Client: My target is the MgtE magnesium transporter intracellular domain-containing protein from Helicobacter canis: MNQELQELESAPPAPETLEEPSPQAEPSKQERLQALQSELSQSQQSLEQNLAGILAKECEGDTDLEELFYEDKQAFFEKVFALQNEKIKAELEPRMQEIESLGQEIAVDDKMQAIEQAKEQFAQQNPNANPDELLQFFMQLPPEQQAQIESLPPEQIFQALQELQGGAAQGAQSGELPQQLSGIPSAASVNEPELDLPTQRY

My starting nanobody is: QVQLQESGGGLVQAGGSLRLSCAASGYTVSDIYNGWYRQAPGKEREFVAAINPYGTTTYADSVKGRFTISRDNAKNTVYLQMNSLKPEDTAVYYCAALILRGGLRMYWGQGTQVTVSS

The predicted pose of the binder on its target:
């Protein structure tokens, strides 16, 4: 009786029999990166195993190179090694570029997720606080204070908002803005994307 | 790409009403914090109203009870209904979207003029 698959269909998902960890039509970017890295490793291994034959075929009919072997063995090997390097680069470089591009995409995605992680961590550490209420408070801040908060690393945003809200509610002076808000002039403090690294600067 | 386009401003007599619209593209209005701000000449831009993803609204004290922020998720549009307008409400009105992208980032429309004559 496979009703459980059927009730997902009815509220679906009838599935799939299989234990797909998620019903994704395609692998995650992390899974794709791992697959590309594995494919690169296999390509490197295959190239290494076949390189002598590939070079021999490449040199076939090259009378200048054949002559060089007998006349100047050092120059011959220098040319063979250069040919080897060109062949390795031609075979592997496109895949290496694909891996680099995907790694950059993943790094961007991780930074976009950092604010959501900071929100969750703040909520766990401050169970009496409501991060969504703090974001609503942010909307009410003067433009100058909004800009200061926008310049903070994601992991500092919710605590800074909480401190501002507490100070504003008590009528306390606000000169106690976090040190980073009050004045370190860096590329990071100007709307520039401070890259994530939670500790800061490059 | 995030874009916000205000419309609906104009000249109105005191006591009148206007409804401003903010058509959004590049994001979904129900997923983020939307707001309205205004700036009179020579003054700082000030908060007017905001609505969060859950439908919670907040208003500046000066407009509370007269203005209503709302959204139409099907049209991806945010509205500001302004009733009982006063000459003090004369300003350029901006819609804004607070979008979480690597941090907090506020996006702004180009503004629409509202002029309330006495």
């Amino acid at each position: 009786m496979n009703q459980e698959l059927q009730e997902l269909e009815s509220a679906p998902p009838a599935p799939e029999t299989l234990e797909e960890p998620s019903p994704q039509a395609e692998p995650s970017k992390q899974e794709r990166l791992q697959a590309l890295q594995s494919e690169l490793s296999q390509s490197q291994q295959s190239l290494e195993q076949n390189l002598a034959g590939i070079l021999a075929k490449e040199c076939e009919g090259d009378t200048d190179l054949e002559e060089l072997f007998y006349e100047d063995k050092q120059a011959f090997f220098e040319k063979v090694f250069a040919l080897q390097n060109e062949k390795i680069k031609a075979e592997l470089e496109p895949r290496m570029q694909e891996i680099e591009s995907l790694g950059q995409e993943i790094a961007v995605d991780d930074k976009m997720q950092a604010i959501e992680q900071a929100k969750e961590q703040f909520a766990q550490q401050n169970p009496n606080a409501n991060p969504d209420e703090l974001l609503q408070f942010f909307m009410q801040l003067p433009p100058e204070q909004q800009a200061q908060i926008e310049s903070l690393p994601p992991e500092q945003i919710f605590q800074a908002l909480q401190e501002l809200q507490g100070g504003a509610a008590q009528g306390a002076q606000s000169g106690e803005l976090p040190q980073q808000l009050s004045g370190i002039p860096s590329a990071a403090s100007v709307n520039e994307p401070e890259l994530d690294l939670p500790t800061q600067r490059y | 790409q995030v874009q916000l386009q205000e419309s609906g401003g104009g000249l109105v007599q005191a006591g009148g009403s206007l409804r401003l619209s903010c058509a959004a593209s590049g994001y979904t209005v129900s997923d983020i914090y939307n707001g309205w701000y205004r700036q009179a000449p020579g003054k700082e831009r000030e908060f007017v109203a905001a609505i969060n993803p859950y439908g919670t609204t907040t208003y500046a004290d000066s407009v509370k009870g007269r203005f209503t922020i709302s959204r139409d998720n099907a049209k991806n549009t945010v509205y500001l209904q302004m009733n009982s307008l006063k000459p003090e409400d004369t300003a350029v009105y901006y819609c804004a979207a607070l979008i979480l992208r690597g941090g907090l980032r506020m996006y702004w429309g180009q503004g629409t003029q509202v002029t309330v004559s006495s």

How does it sit?

Consultant: It lies against target helices. Numbering each chain sequentially, rather than by an antibody scheme, binder Tyr33, Tyr37, Phe47, Ala50, Leu98 and Met106 surround target Met139, while CDR3 also covers target Phe138 and nearby hydrophobic residues. All structures here are modelled, and every binding outcome is a prediction drawn from them, not a measurement. Each step edits the template, meaning the best design so far.

Client: What does L104T in CDR3 do?

Consultant: It ranks far worse. Binder Leu104 rests against target Leu135, Phe138 and Ile157, whereas the variant cannot be placed reliably. Threonine is probably too small and polar for that patch.

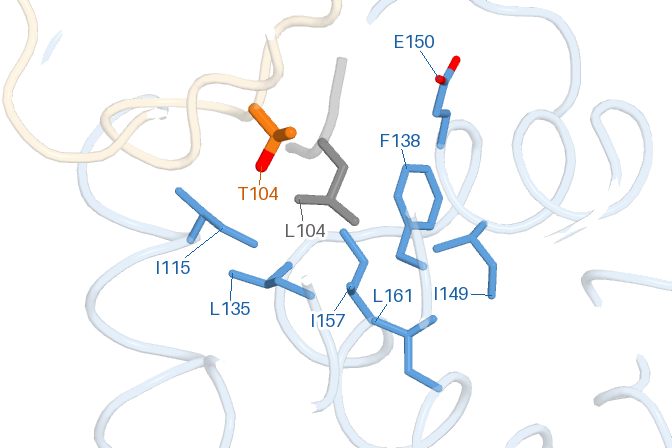
L104T overlaid on the earlier pose, with the old side chain gray, the new orange, and target residues including Leu135, Phe138 and Ile157 blue. The close-ups each come from a single predicted structure, whose polar contacts are dashed; only those that persist from model to model count as bonds in the text.

Client: And Y33K in CDR1 with M106W in CDR3?

Consultant: The modelled interface deteriorates sharply, leaving the pose uncertain. In the template, Tyr33 hydrogen-bonds to target Asp132, and binder Met106 meets target Phe138 and Met139. Either the new charge or the added bulk could be responsible.

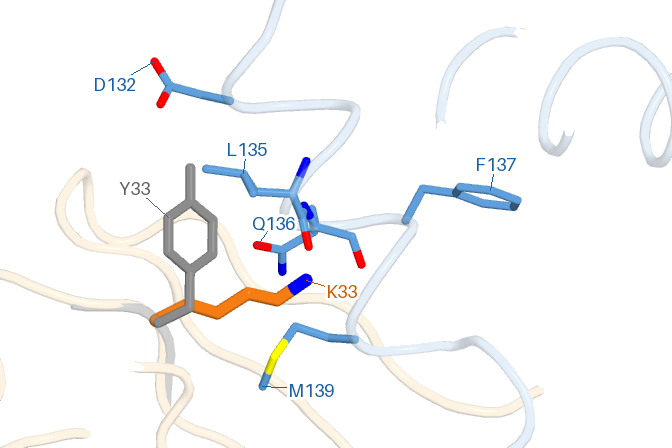
Y33K overlaid on the earlier pose, near target Asp132, Gln136 and Met139.

Client: How about L104Q with R105T?

Consultant: The pair is predicted to bind far worse, with no dependable placement. Binder Arg105 only grazes target Glu150, so a polar amide replacing leucine is the likelier cause, though neither edit is isolated.

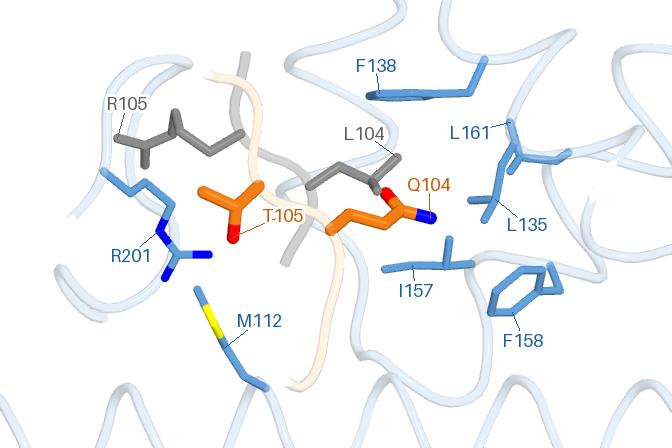
L104Q and R105T, with target Leu135, Phe138 and Ile157.

Client: What about T56V in CDR2?

Consultant: It ranks about the same and is not kept. Either side chain merely brushes target Gln136, suggesting a peripheral position, although the pose shifts and binder Leu104 loses target Leu135.

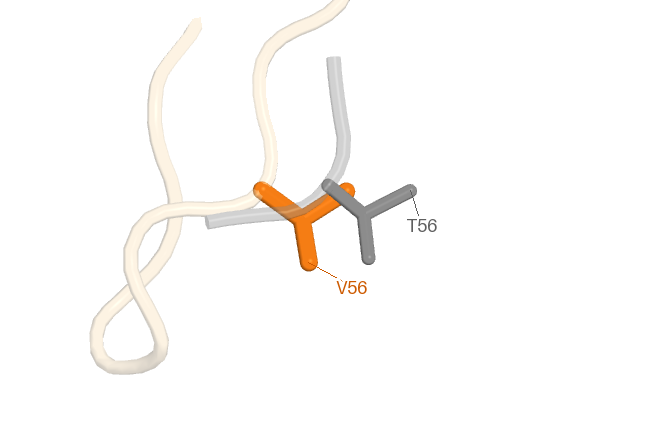
T56V, with no target residue close enough to draw.

Client: And G103W with L104H?

Consultant: Together they are predicted to diminish binding greatly, and no trustworthy pose emerges. Binder Gly103 skims target Ile115, Pro154 and Ile157. Tryptophan may crowd the loop, or histidine may be too polar to replace leucine.

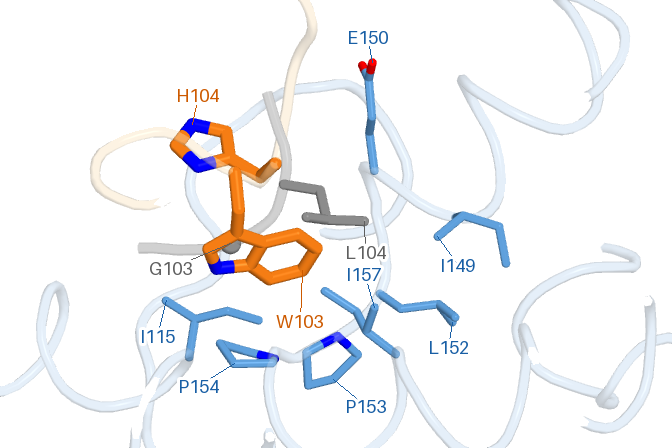
G103W and L104H overlaid on the earlier pose, near target Ile115, Pro154 and Ile157.

Client: What happens with L104F?

Consultant: The modelled interface improves, and this becomes the template. Phenylalanine keeps leucine's partners and adds target Ile115, Ile149 and Glu150, so its larger nonpolar ring seems to fill the patch more fully. Binder Arg45 and Trp108 also gain contact with target Pro143.

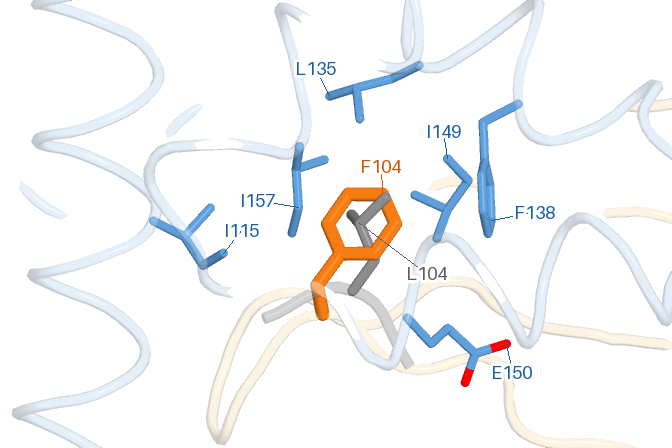
L104F, with the old binder overlaid on the new pose, among target Ile115, Phe138, Ile149 and Ile157.

Client: And L100I with F104H, both in CDR3?

Consultant: That ranks far worse, with no reliable pose. Binder Leu100 leans on target Ile115, and isoleucine's different branching might disturb this. Histidine again accompanies a large drop, hinting that a polar ring cannot stand in for phenylalanine.

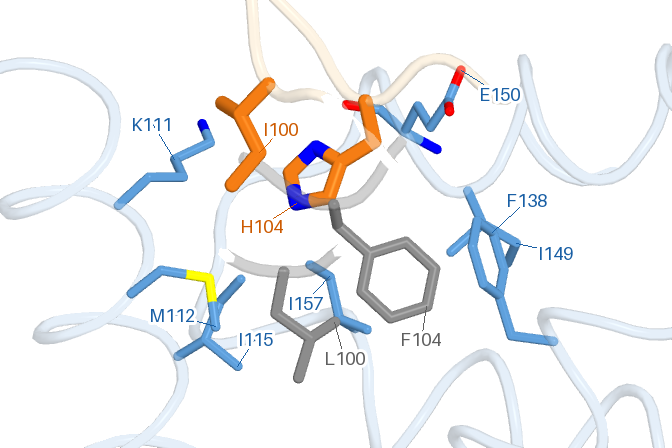
L100I and F104H, with target Ile115, Phe138 and Ile157.

Client: How do Y33L and G102N fare?

Consultant: Predicted binding is essentially unchanged, so the template stays. Leucine loses tyrosine's hydrogen bond to target Asp132 but still meets target Leu135, Gln136 and Met139, suggesting that bond is dispensable. In CDR3, asparagine, like glycine, hardly reaches the target.

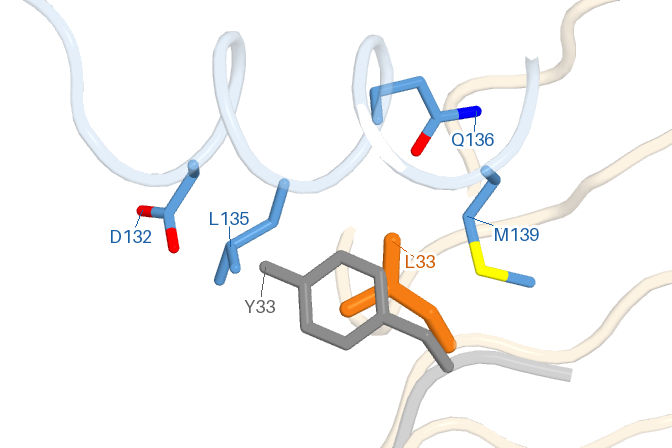
Y33L beside target Asp132, Leu135, Gln136 and Met139.

Client: What of Y54D in CDR2 with F104L?

Consultant: The pair ranks worse. Aspartate loses tyrosine's contact with target Asp132, perhaps through charge repulsion, and leucine gives up target Ile115, Ile149 and Glu150. The pose shifts, and binder Tyr37 loses its hydrogen bond to target Gln146. Either edit could contribute.

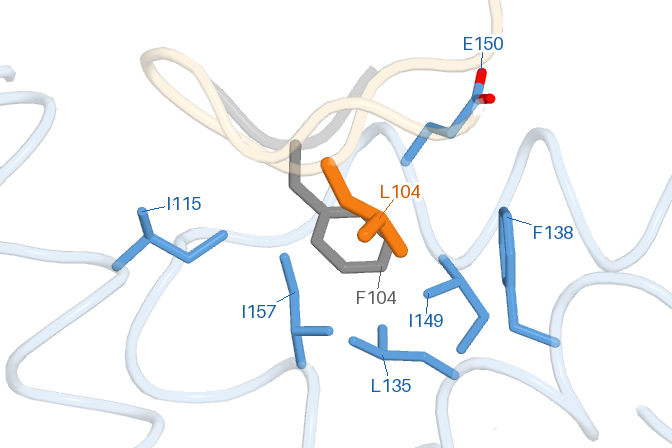
F104L among target Ile115, Phe138, Ile149 and Ile157.

Client: And Y33D with G103R?

Consultant: This is predicted to bind better and becomes the template. Binder Asp33 retains only target Met139, and binder Arg103 just brushes target Ile115. The pose shifts, pairing the backbones of binder Gly102 and target Met112 in a hydrogen bond, while binder Thr58 loses target Gln136. These contacts do not clearly explain the gain, and neither edit can take sole credit.

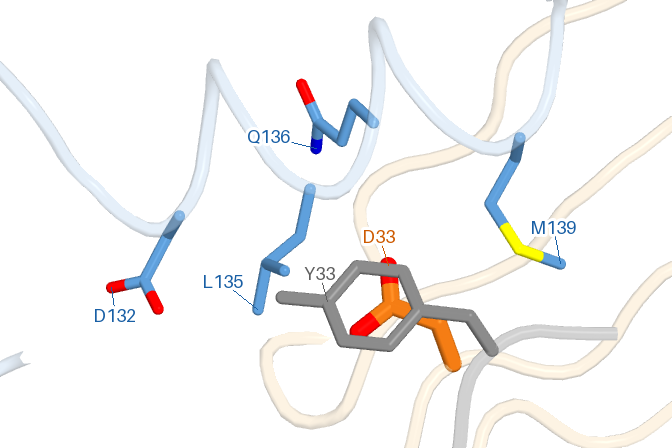
Y33D beside target Asp132, Leu135, Gln136 and Met139.

Client: What about T58G in CDR2 with F104L?

Consultant: The ranking holds level, and neither is kept. Glycine drops a faint contact with target Gln140, and leucine holds only target Phe138 and Ile157. In the shifted pose, binder Leu98 picks up target Leu135, possibly compensating. Phenylalanine's advantage may therefore depend on context.

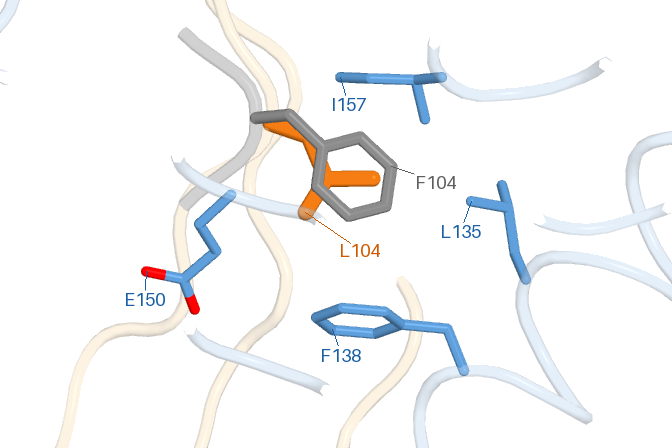
F104L, with the old binder overlaid on the new pose, near target Phe138 and Ile157.

Client: And Y54F with T58I?

Consultant: The modelled interface is about as good, so the template stands. Phenylalanine still touches target Asp132 but lacks the hydroxyl for tyrosine's hydrogen bond. Isoleucine settles against target Gln136 and Gln140, while binder Arg101 loses target Met112. Gains and losses may cancel.

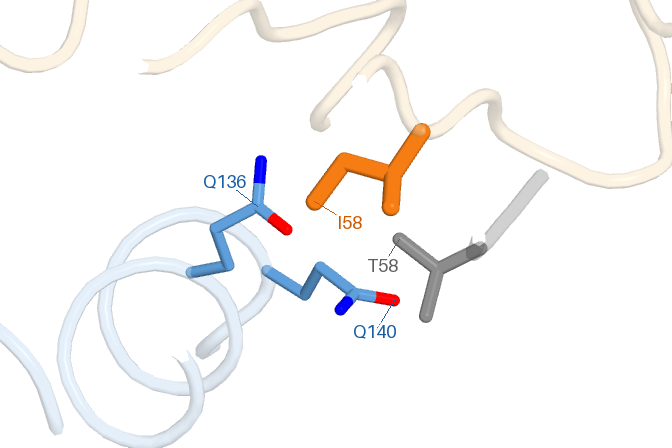
T58I beside target Gln136 and Gln140.

Client: What does Y54P do?

Consultant: It ranks about equally and is not adopted. Proline abandons target Asp132 and finds no steady partner, so this template apparently depends little on binder Tyr54.

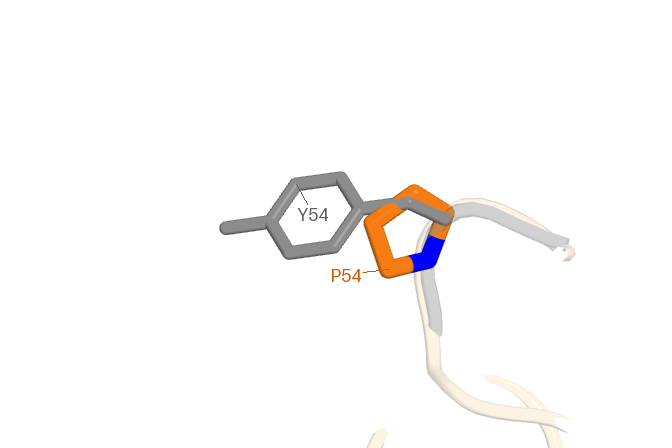
Y54P, with the old binder overlaid on the new pose and no target residue close enough to draw.

Client: How about F104I with M106K?

Consultant: The modelled interface deteriorates greatly. Isoleucine loses target Ile115 and Leu135. Lysine forms a salt bridge with target Glu150 and a hydrogen bond to target Gln146, but lacks methionine's contact with target Met139. The pose shifts, and binder Gly102 loses its backbone bond. New polar links apparently cannot make up for these losses.

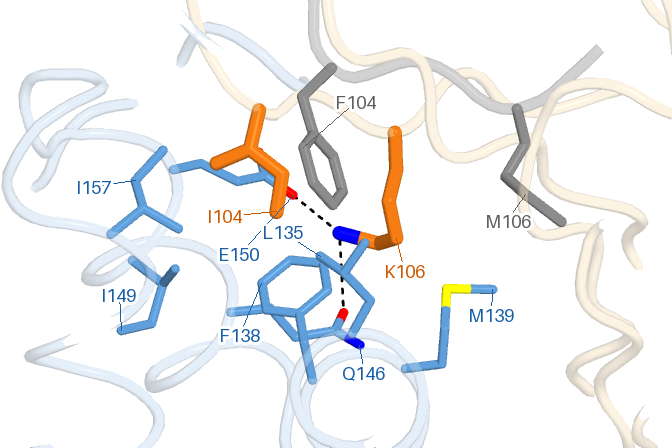
F104I and M106K, with target Phe138, Met139, Gln146 and Glu150.

Client: And R101G with G102L in CDR3?

Consultant: Predicted binding stays similar, and the template is retained. Glycine trades arginine's contact with target Met112 for backbone hydrogen bonds to target Ala114 and Ile115 in a shifted pose. Leucine keeps the backbone bond to target Met112, so these side chains seem adaptable.

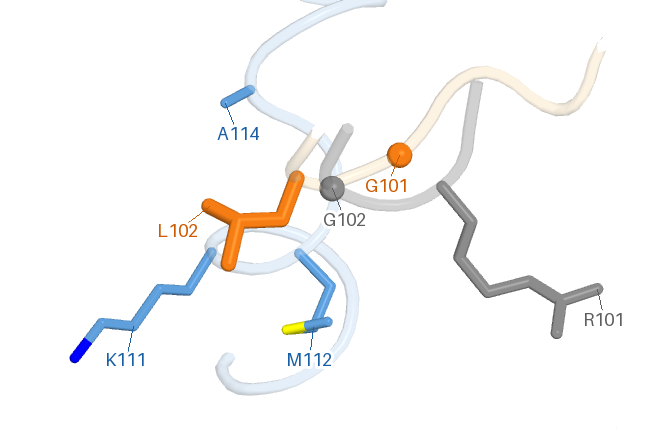
R101G and G102L, with the old binder overlaid on the new pose, near target Lys111, Met112 and Ala114.

Client: What happens with L98W in CDR3?

Consultant: It is predicted to bind far worse and cannot be positioned with confidence. Binder Leu98 nestles against target Phe138 and Met139, where tryptophan probably lacks room.

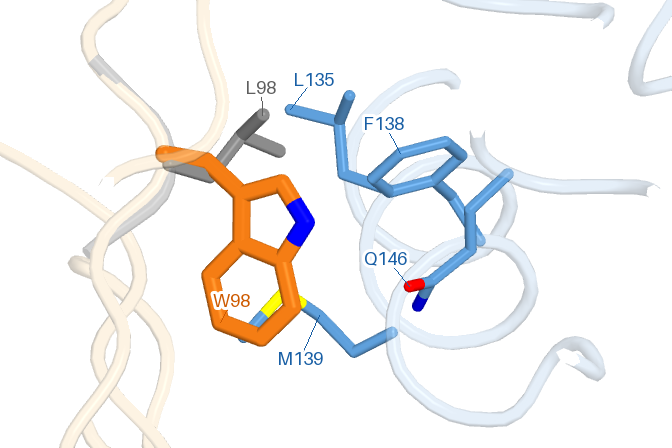
L98W overlaid on the earlier pose, near target Phe138 and Met139.

Client: And G35E in CDR1?

Consultant: It ranks far worse, with an uncertain pose. Binder Gly35 only skims target Met139, but having no side chain may leave space for that methionine. Glutamate would bring both bulk and charge.

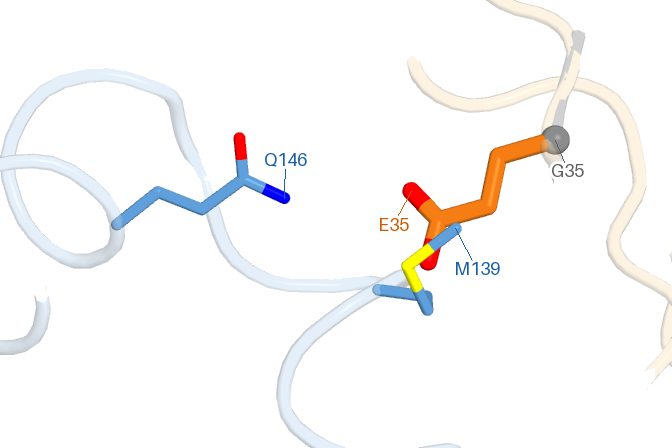
G35E overlaid on the earlier pose, near target Met139 and Gln146.

Client: What about L98I with F104S?

Consultant: They are predicted to diminish binding severely, and no credible placement remains. Both original residues contact target Phe138. Small, polar serine probably leaves the hydrophobic patch uncovered, though isoleucine's shape may also matter.

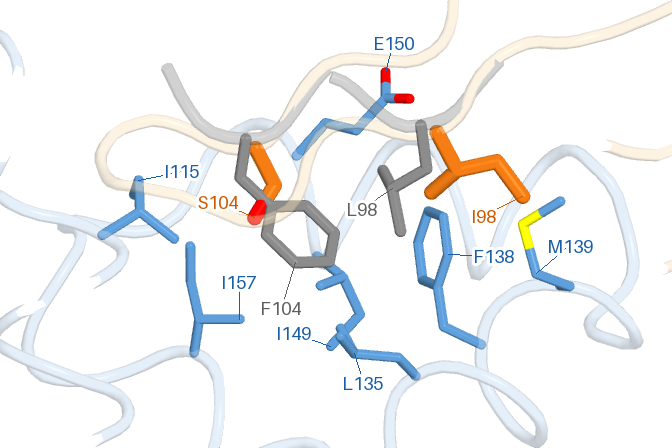
L98I and F104S overlaid on the earlier pose, near target Phe138, Met139 and Ile157.

Client: Which design is best overall?

Consultant: The one carrying Y33D, G103R and L104F ranks far better than the start and has a confidently predicted interface: QVQLQESGGGLVQAGGSLRLSCAASGYTVSDIDNGWYRQAPGKEREFVAAINPYGTTTYADSVKGRFTISRDNAKNTVYLQMNSLKPEDTAVYYCAALILRGRFRMYWGQGTQVTVSS

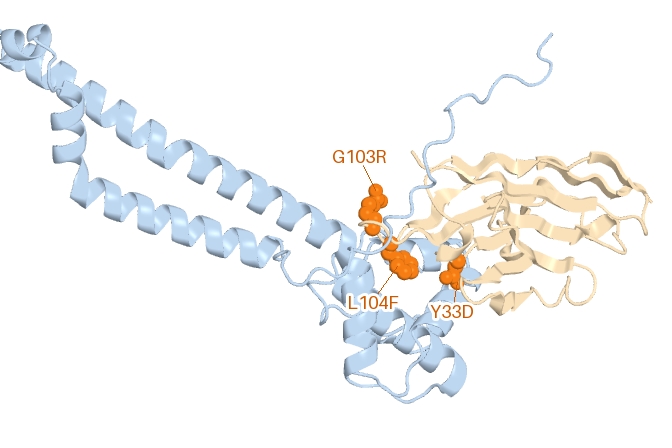
The final complex, with the target pale blue, the binder pale orange and the changed side chains as orange spheres.

Client: So what does this target want?

Consultant: The predictions favor hydrophobic coverage of target Phe138, Met139 and their neighbors. At binder position 104 they favor phenylalanine, with leucine sometimes comparable, flanked by medium-sized nonpolar Leu98 and Met106. The binder's aromatic Phe47 and small Ala50 also enclose target Met139, whose backbone accepts a hydrogen bond from binder Tyr37, though no step tests those binder residues.

Binder Asp33 and Arg103 are favored as a pair, while positions 54, 56, 58, 101 and 102 appear more tolerant. The predictions argue against polar residues at 104, bulk at 98, a large charged residue at 35 and, less certainly, lysine or tryptophan at 106.